# A minibinder at the exposed tyrosine of adenosylcobinamide kinase

A tyrosine sat on a helix of adenosylcobinamide kinase from Bacillota, flanked by leucines, a proline-rich loop and an acidic patch. An 81-residue helical minibinder was modelled against this site. All structures and outcomes here were computed, with each edit's effect deduced from a predicted interface rather than measured.

Target sequence: MGKGHLILVTGAARSGKSSYAEYLANLASEEVAYLATAQALDEEMEERIRLHTERRSHTWQTFEEPFNPGKVILNHYREYKVWLLDCITLLVANHLLSKVQPQDAVFISTEIEEFITREIENLINVVHTTDITLIAVTNEVGWGLVPPDPLSRAYRDIVGRANQKLAQAADDVYLVTVGIPMKLKSAANGSGS

Starting binder: SELEEFFEKVQKLFEKVKKLLDDDDVSDDDLKEAYNLLKQAYEKLEKFLKDPKYGEPEKSLIKIFLKITSMYMDMIKKKLN

Predicted structure:
């Protein structure tokens, strides 16, 4: 089985997790593909894309893909061996918001949750079959916060399950808090081999 | 936080709107008032979305509330039809 490397970087908002993921990507290659999951008009992601474009390195390529980052990787993995995906929590939100109907404001179907989980599994499979390094940025949702409605609760739960699947598949997992990275999982340590 | 306090206010608005939509005898004036309150909530949620103080996951939660608000606005418009 061909094997790519999956690195998961998590933390709270403004923890420094995106900066650390960028640092890891720069260490891995001079040519990085940046996968932005923001939809149009997301000003924070547009600013991050603009900042990457204006950095001294001219080798970073930005792909804007709110829904199917795995397909973008499959189309370009021969050109780019290191990928930075920013971010998983927004990818989940994009899918959830695109699929909900008015009746779902009261109850979210298991079919929607299963679909989003399968999209995360597909992304993991793409990494494992293309022999690339993917650095995926995510967030911890529900850290001291209780979502007030069924849709917010579904979002929290789906993100939590996605993060657990990604962490289980990942070779390395980092938690970034107060600008300091903590390595929670390492391929060298995780196998005991 | 200011966002969490506003989410609580919007949740109470959603509960009020749901009751109005379930009431077959609701007046057009009550529906129009609810629509205006939802529009005000929508505009303030948009301001929170643009506030650089908030990142993920707060922005995704704001977008969820924007979606719910717009769905209720559409349902009120349909009932006023």
């Amino acid at each position: 089985m061909g094997k790519g490397h999956l690195i998961l970087v998590t933390g709270a908002a403004r923890s420094g997790k995106s900066s650390y993921a960028e640092y890891l990507a720069n260490l891995a290659s001079e040519e990085v593909a940046y996968l932005a999951t923001a939809q149009a008009l997301d000003e924070e992601m547009e600013e991050r894309i603009r900042l990457h474009t204006e950095r001294r390195s001219h080798t970073w390529q930005t792909f804007e893909e709110p829904f199917n980052p795995g397909k973008v990787i499959l189309n370009h993995y021969r050109e780019y061996k290191v990928w930075l995906l920013d971010c998983i929590t927004l990818l989940v939100a994009n899918h959830l918001l695109s699929k909900v109907q008015p009746q779902d404001a009261v109850f979210i179907s298991t079919e929607i949750e299963e679909f989003i989980t399968r999209e995360i599994e597909n992304l993991i499979n793409v990494v494992h079959t293309t022999d690339i390094t993917l650095i995926a940025v995510t967030n911890e949702v529900g850290w001291g916060l209780v979502p007030p409605d069924p849709l917010s609760r579904a979002y929290r739960d789906i993100v939590g399950r996605a993060n657990q699947k990604l962490a289980q598949a990942a070779d390395d997992v980092y938690l970034v808090t107060v600008g300091i990275p903590m390595k929670l999982k390492s391929a060298a340590n995780g196998s005991g081999s | 936080s200011e966002l969490e306090e506003f989410f609580e206010k919007v949740q109470k608005l959603f509960e009020k709107v749901k009751k109005l939509l379930d009431d077959d005898d609701v007046s057009d004036d009550d529906l129009k008032e609810a629509y205006n309150l939802l529009k005000q909530a929508y505009e303030k949620l948009e301001k929170f979305l643009k506030d650089p103080k908030y990142g993920e996951p707060e922005k995704s939660l704001i977008k969820i509330f924007l979606k719910i608000t717009s769905m209720y606005m559409d349902m009120i418009k349909k009932k006023l039809n």

The binder's third helix lay across the target's Tyr155, Leu151 and Leu97, while its first helix met the loop from Leu145 to Pro148. Each mutant was made from the best design so far, the baseline, and replaced it only if predicted to bind better. Edited residues always belong to the binder.

## Gln11 to Ala and Lys67 to Gln

Gln11, in the first helix, touched target Pro148; Lys67, in the third, lay against Leu97 and Val100. The model estimated that the pair greatly boosted binding, and the mutant became the baseline. The binder shifted, setting Ala11 against target Asp149 and its own Glu8 against Pro148, while Gln67 hydrogen-bonded to the Leu97 backbone. The smaller alanine may have allowed closer seating, but neither edit was tested alone.

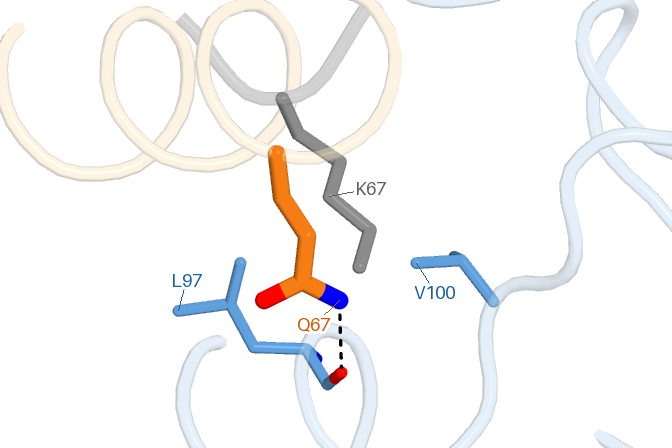
Lys67 to Gln beside Leu97 and Val100, with the old side chain gray, the new one orange and target residues blue. Here and below, any dashes link polar atoms that lie close in one sampled model; only those that persist from model to model count as bonds in the text.

## Pro57 to His

Pro57, early in the third helix, rested on target Asn139, Val141 and Tyr155. With histidine there, predicted affinity fell below the baseline. His57 kept those partners, but the binder's Glu56 lost a backbone hydrogen bond to Asn139 and approached the like-charged Asp86, despite gaining a salt bridge to Lys17. The larger ring probably displaced its neighbours.

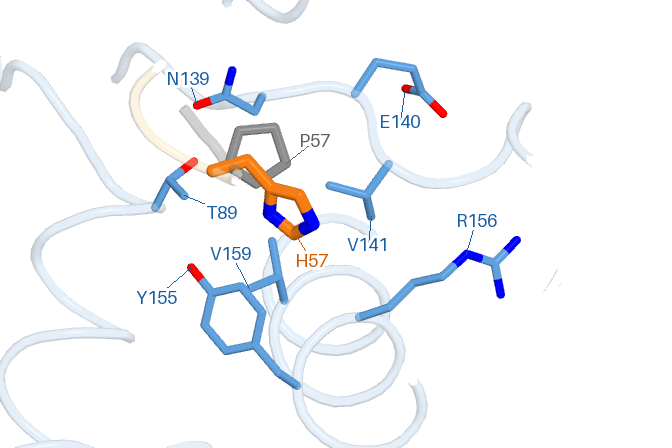
Pro57 to His near target Asn139, Val141 and Tyr155.

## Leu61 to Val

Leu61, in the third helix, contacted target Ser152 and Tyr155. In the valine mutant, computed binding was diminished. Val61 touched the same residues, but the salt bridge from binder Lys59 to target Glu44 disappeared. A shorter side chain likely filled this hydrophobic space less well.

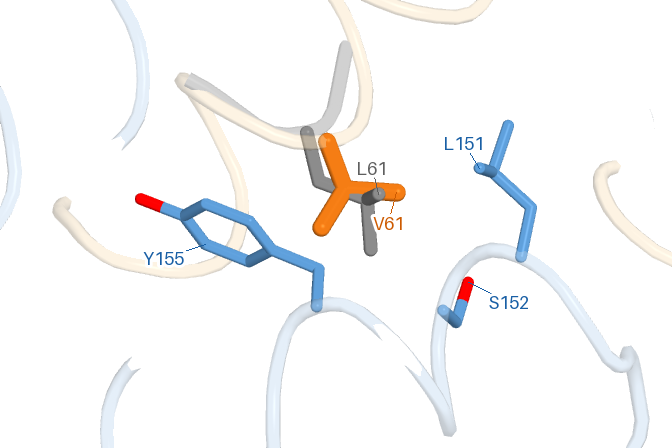
Leu61 to Val beside target Leu151, Ser152 and Tyr155.

## Tyr54 to Phe and Ser60 to Phe

Tyr54, in a loop, only grazed target Arg14; Ser60, in the third helix, sat against Tyr155. The model indicated a much weaker interface. Phe54 found no stable partner, and although Phe60 reached Leu90 and Ala93, the binder's Glu56 and Pro57 lost contacts. Bulk at position 60 may have propped the helix away, though either edit could have contributed.

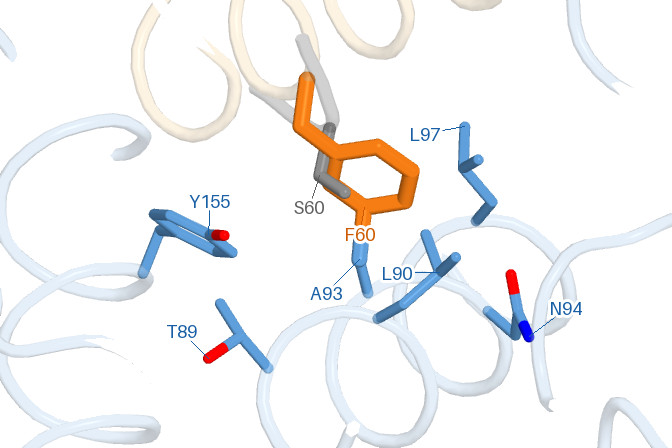
Ser60 to Phe among target Leu90, Ala93 and Tyr155.

## Met75 to Phe

Met75, late in the third helix, touched target Pro102. Phenylalanine here would probably compromise binding severely, according to the prediction. The ring added contact with Gln103, but the binder moved and its first helix lost Pro148, Asp149 and Ala105 while gaining Pro147. A rigid ring at this edge seemingly forced a poorer overall fit.

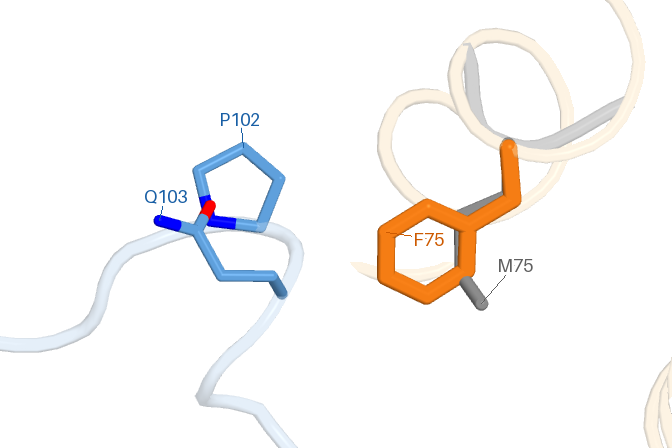
Met75 to Phe near target Pro102 and Gln103, with the old binder laid onto the new pose.

## Glu8 to Asp and Leu61 to Glu

Glu8, in the first helix, leaned on target Pro148, and Leu61 on Ser152 and Tyr155. The model estimated a steep drop in binding and could not place the binder reliably. Burying a carboxylate at position 61, at the cost of its hydration, was a plausible cause, although the edits were not separated.

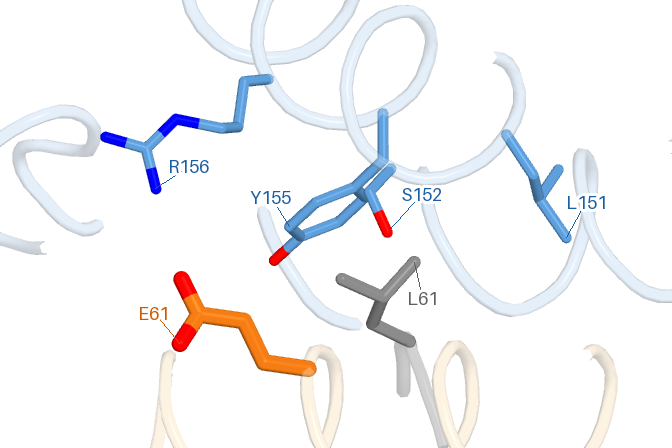
Leu61 to Glu near target Leu151, Ser152, Tyr155 and Arg156.

## Gln67 to Tyr and Tyr72 to Phe

Along the third helix, Gln67 and Tyr72 hydrogen-bonded to the target backbone at Leu97 and Pro102, respectively. After both edits, the binder showed a large loss in predicted affinity. Tyr67 reached Leu151 and bonded to the Val100 backbone, but Phe72, lacking a hydroxyl, lost its hold, and the pose shifted. Either added bulk or the missing hydrogen bonds could have been responsible.

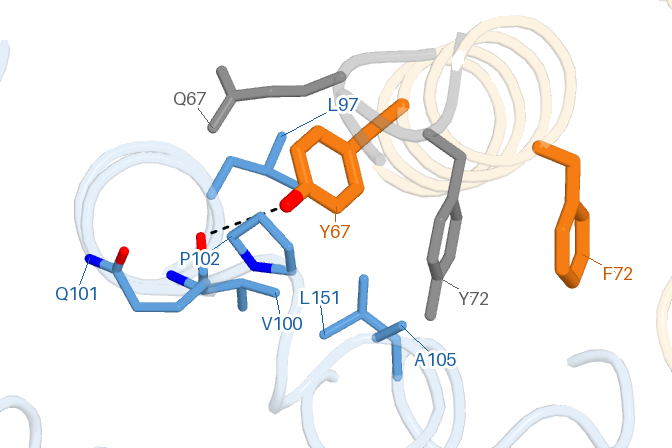
Gln67 to Tyr and Tyr72 to Phe near target Leu97, Val100, Pro102 and Leu151.

## Pro57 to Asp

Pro57 still nestled against target Asn139, Val141 and Tyr155. For the aspartate mutant, modelled binding was sharply diminished, and no dependable pose emerged. A charged group presumably suited this partly nonpolar spot less than proline's compact ring.

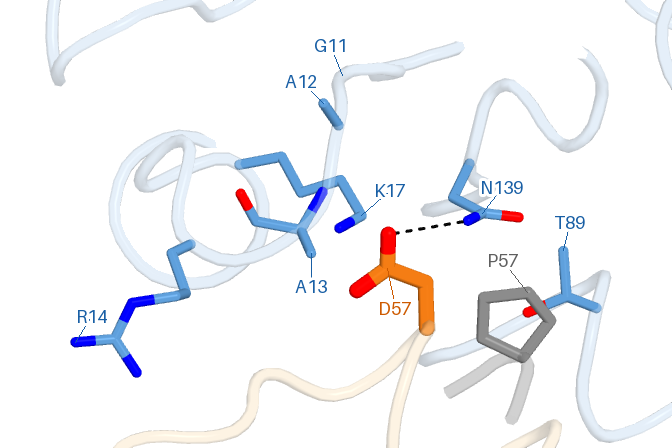
Pro57 to Asp near target Ala13, Arg14, Lys17 and Asn139.

## Leu61 to Phe

Leu61 reached only target Ser152 and Tyr155. The model indicated that phenylalanine strengthened the interface, and this edit joined the baseline. Phe61 kept both partners and extended to Val141, Val146 and Pro147. The binder shifted, bringing its Glu4 onto Leu145 and Phe7 onto Pro147. The ring apparently filled a hydrophobic pocket that leucine and valine had left partly empty.

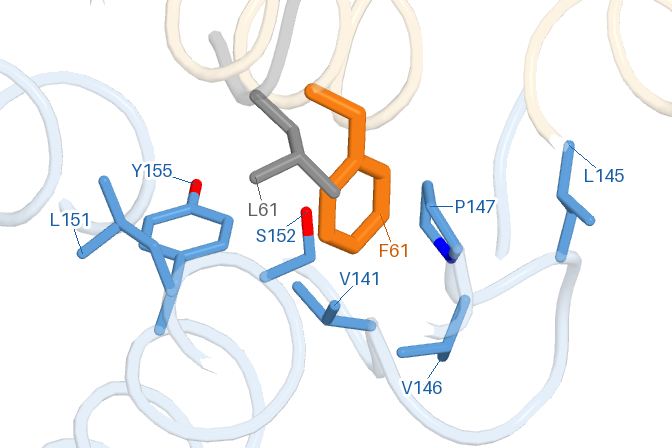
Leu61 to Phe among target Val141, Val146, Pro147, Ser152 and Tyr155.

## Pro57 to His, alongside Phe61

In the new pose, Pro57 touched only target Val141. Histidine was predicted to compromise binding badly. It reached Ala13 and Gly144 and hydrogen-bonded to the Leu145 backbone, but binder Glu56 left Leu90 and Lys59 lost its salt bridge to Asp42. Local gains again seemed to come at the neighbours' expense.

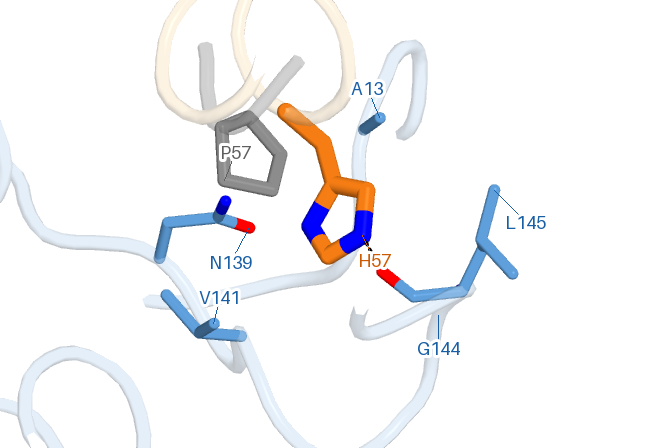
Pro57 to His near target Ala13, Val141, Gly144 and Leu145.

## Met71 to Gln

Met71, in the third helix, covered target Pro102 and Ala105. The model estimated that glutamine greatly reduced binding. Gln71 retained Pro102 but lost Ala105. Since the side chains are similar in length, the polar amide was probably a poor match for this nonpolar patch.

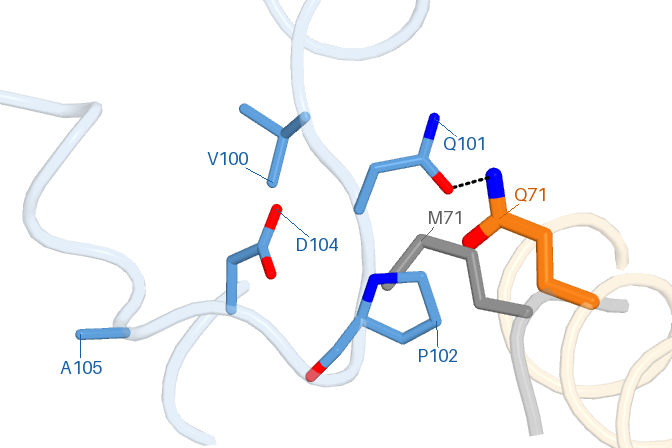
Met71 to Gln beside target Pro102 and Ala105.

## Lys63 to Arg and Gln67 to Lys

Lys63, in the third helix, brushed target Leu90 and Leu97, while Gln67 bonded to the Leu97 backbone. After these edits, the binder gained predicted affinity, and both entered the baseline. Arg63 formed a salt bridge with Asp42 and lay against Leu97; the restored Lys67 covered Leu97 and Val100. Long basic side chains can shield leucine while leaving their charges exposed, which may explain the pair's shared benefit.

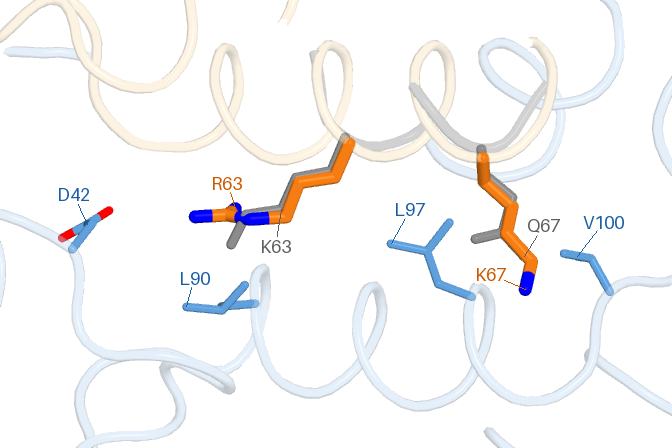
Lys63 to Arg and Gln67 to Lys near target Asp42, Leu90, Leu97 and Val100.

## Pro57 to His and Ile68 to Tyr

Pro57 touched target Val141, and Ile68, midway along the third helix, contacted Ala105 and Leu151. In this mutant, computed binding was greatly diminished. Tyr68 hydrogen-bonded to the backbone of both partners, while His57 again reached Leu145 and binder Glu56 left Leu90. Histidine had already been costly alone, so the tyrosine's effect remained unknown.

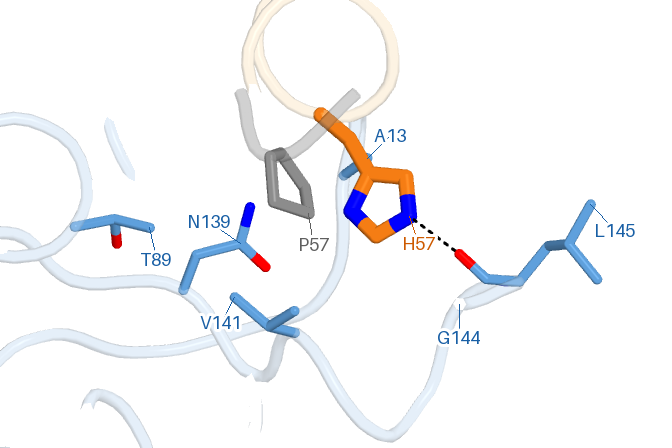
Pro57 to His near target Ala13, Val141, Gly144 and Leu145.

## Ile64 to Glu

Ile64, central in the third helix, pressed on target Leu151 and Tyr155. The model indicated a drastically weakened interface, with no trustworthy placement of the binder. Glutamate likely put an unpaired charge into the hydrophobic core of the contact.

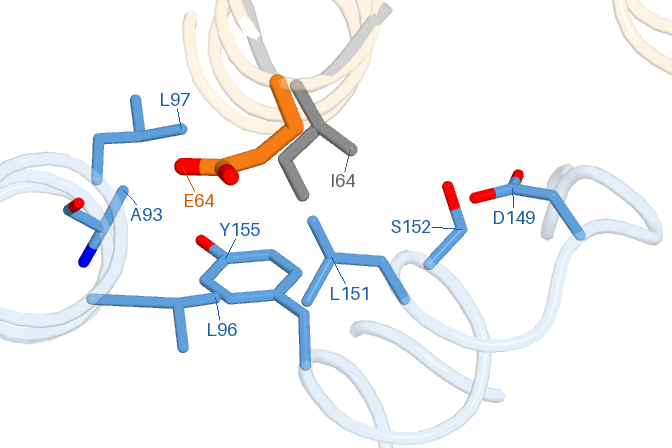
Ile64 to Glu near target Leu97, Leu151 and Tyr155, with the mutant laid onto the earlier design's pose.

## Glu56 to Met and Pro57 to Asp

Glu56, in the loop before the third helix, touched target Leu90, and Pro57 touched Val141. Together the edits would probably impair binding, by the model's estimate. Met56 added Met45 and Cys87, while Asp57 traded Val141 for a hydrogen bond to Asn139, and binder Ile68 lost Ala105. Losing proline may again have mattered, but methionine was never tried alone.

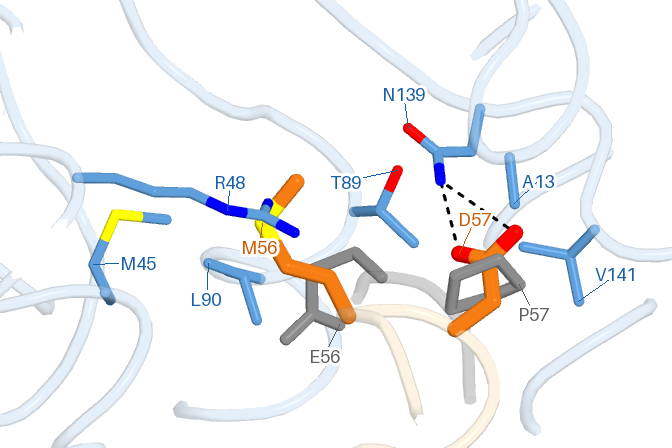
Glu56 to Met and Pro57 to Asp near target Met45, Leu90, Asn139 and Val141.

## Glu4 to Ile and Phe61 to Tyr

Glu4, in the first helix, rested on target Leu145, and Phe61 occupied the pocket beside Tyr155. The model estimated a large decline in binding. Ile4 kept Leu145, but Tyr61 lost Val141 and Val146 and touched Leu145 instead. The hydroxyl may have been unwelcome in the pocket, though isoleucine could have shared the cost.

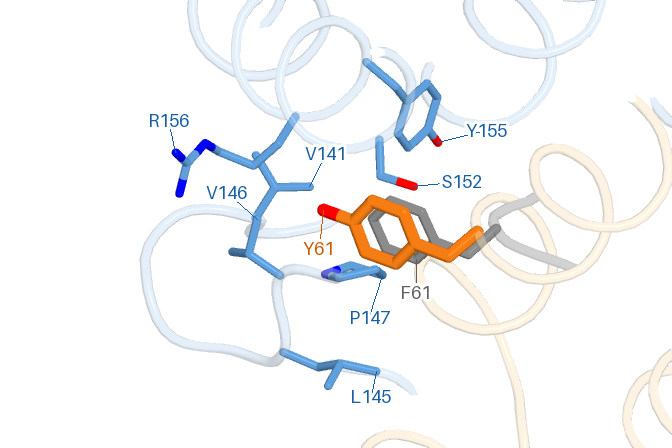
Phe61 to Tyr among target Val141, Leu145, Val146, Pro147 and Tyr155.

## Phe61 to Met

Phe61 spanned target Val141, Val146, Pro147, Ser152 and Tyr155. With methionine, predicted affinity fell far below the baseline. Met61 touched Leu151, Ser152 and Tyr155 but abandoned the loop, and the binder shifted, pulling its Glu4 and Phe7 off Leu145. Hydrophobicity without the ring's breadth appeared insufficient.

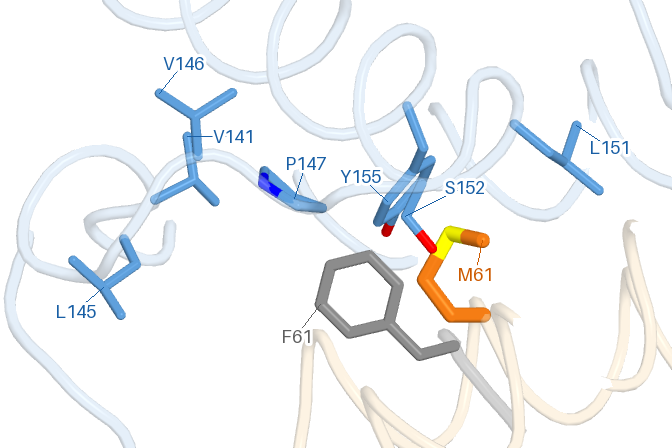
Phe61 to Met among target Val141, Val146, Pro147, Leu151 and Tyr155.

## What the target wants from a binder

The best design carried Gln11 to Ala, Leu61 to Phe and Lys63 to Arg, with Lys67 restored. Its interface was modelled with confidence, and its predicted binding far exceeded that of the starting binder.

Final binder: SELEEFFEKVAKLFEKVKKLLDDDDVSDDDLKEAYNLLKQAYEKLEKFLKDPKYGEPEKSFIRIFLKITSMYMDMIKKKLN

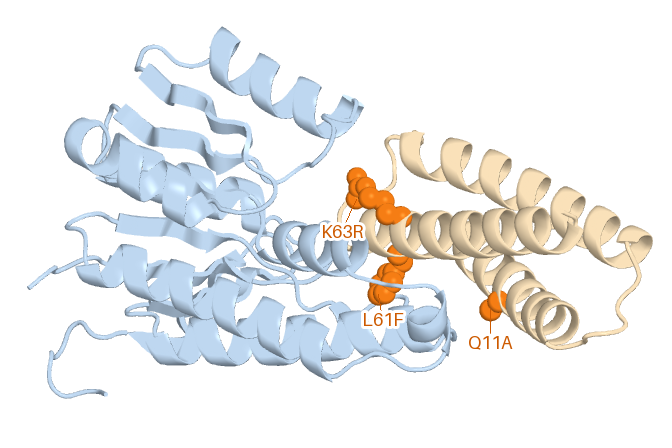
The final complex, with the target pale blue, the binder pale orange and side chains that differ from the start as orange spheres.

The predictions favored a hydrophobic face on the binder's third helix: phenylalanine at 61 between target Tyr155 and the Val141 to Pro147 stretch, isoleucine at 64 over Leu151 and Tyr155, and methionine at 71 against Pro102. Compact proline at 57 outperformed every replacement tried. With less certainty, because they were tested in pairs, the predictions also favored small residues at 11 and 60 and long basic side chains at 63 and 67, over Leu97 and with Arg63 reaching Asp42.

They disfavored charged or polar groups on the hydrophobic face, smaller side chains at 61, and bulky rings at 57 and 75. New local contacts often accompanied weaker predicted binding when others were lost elsewhere, so the fit of the whole binder appeared to matter more than any added touch.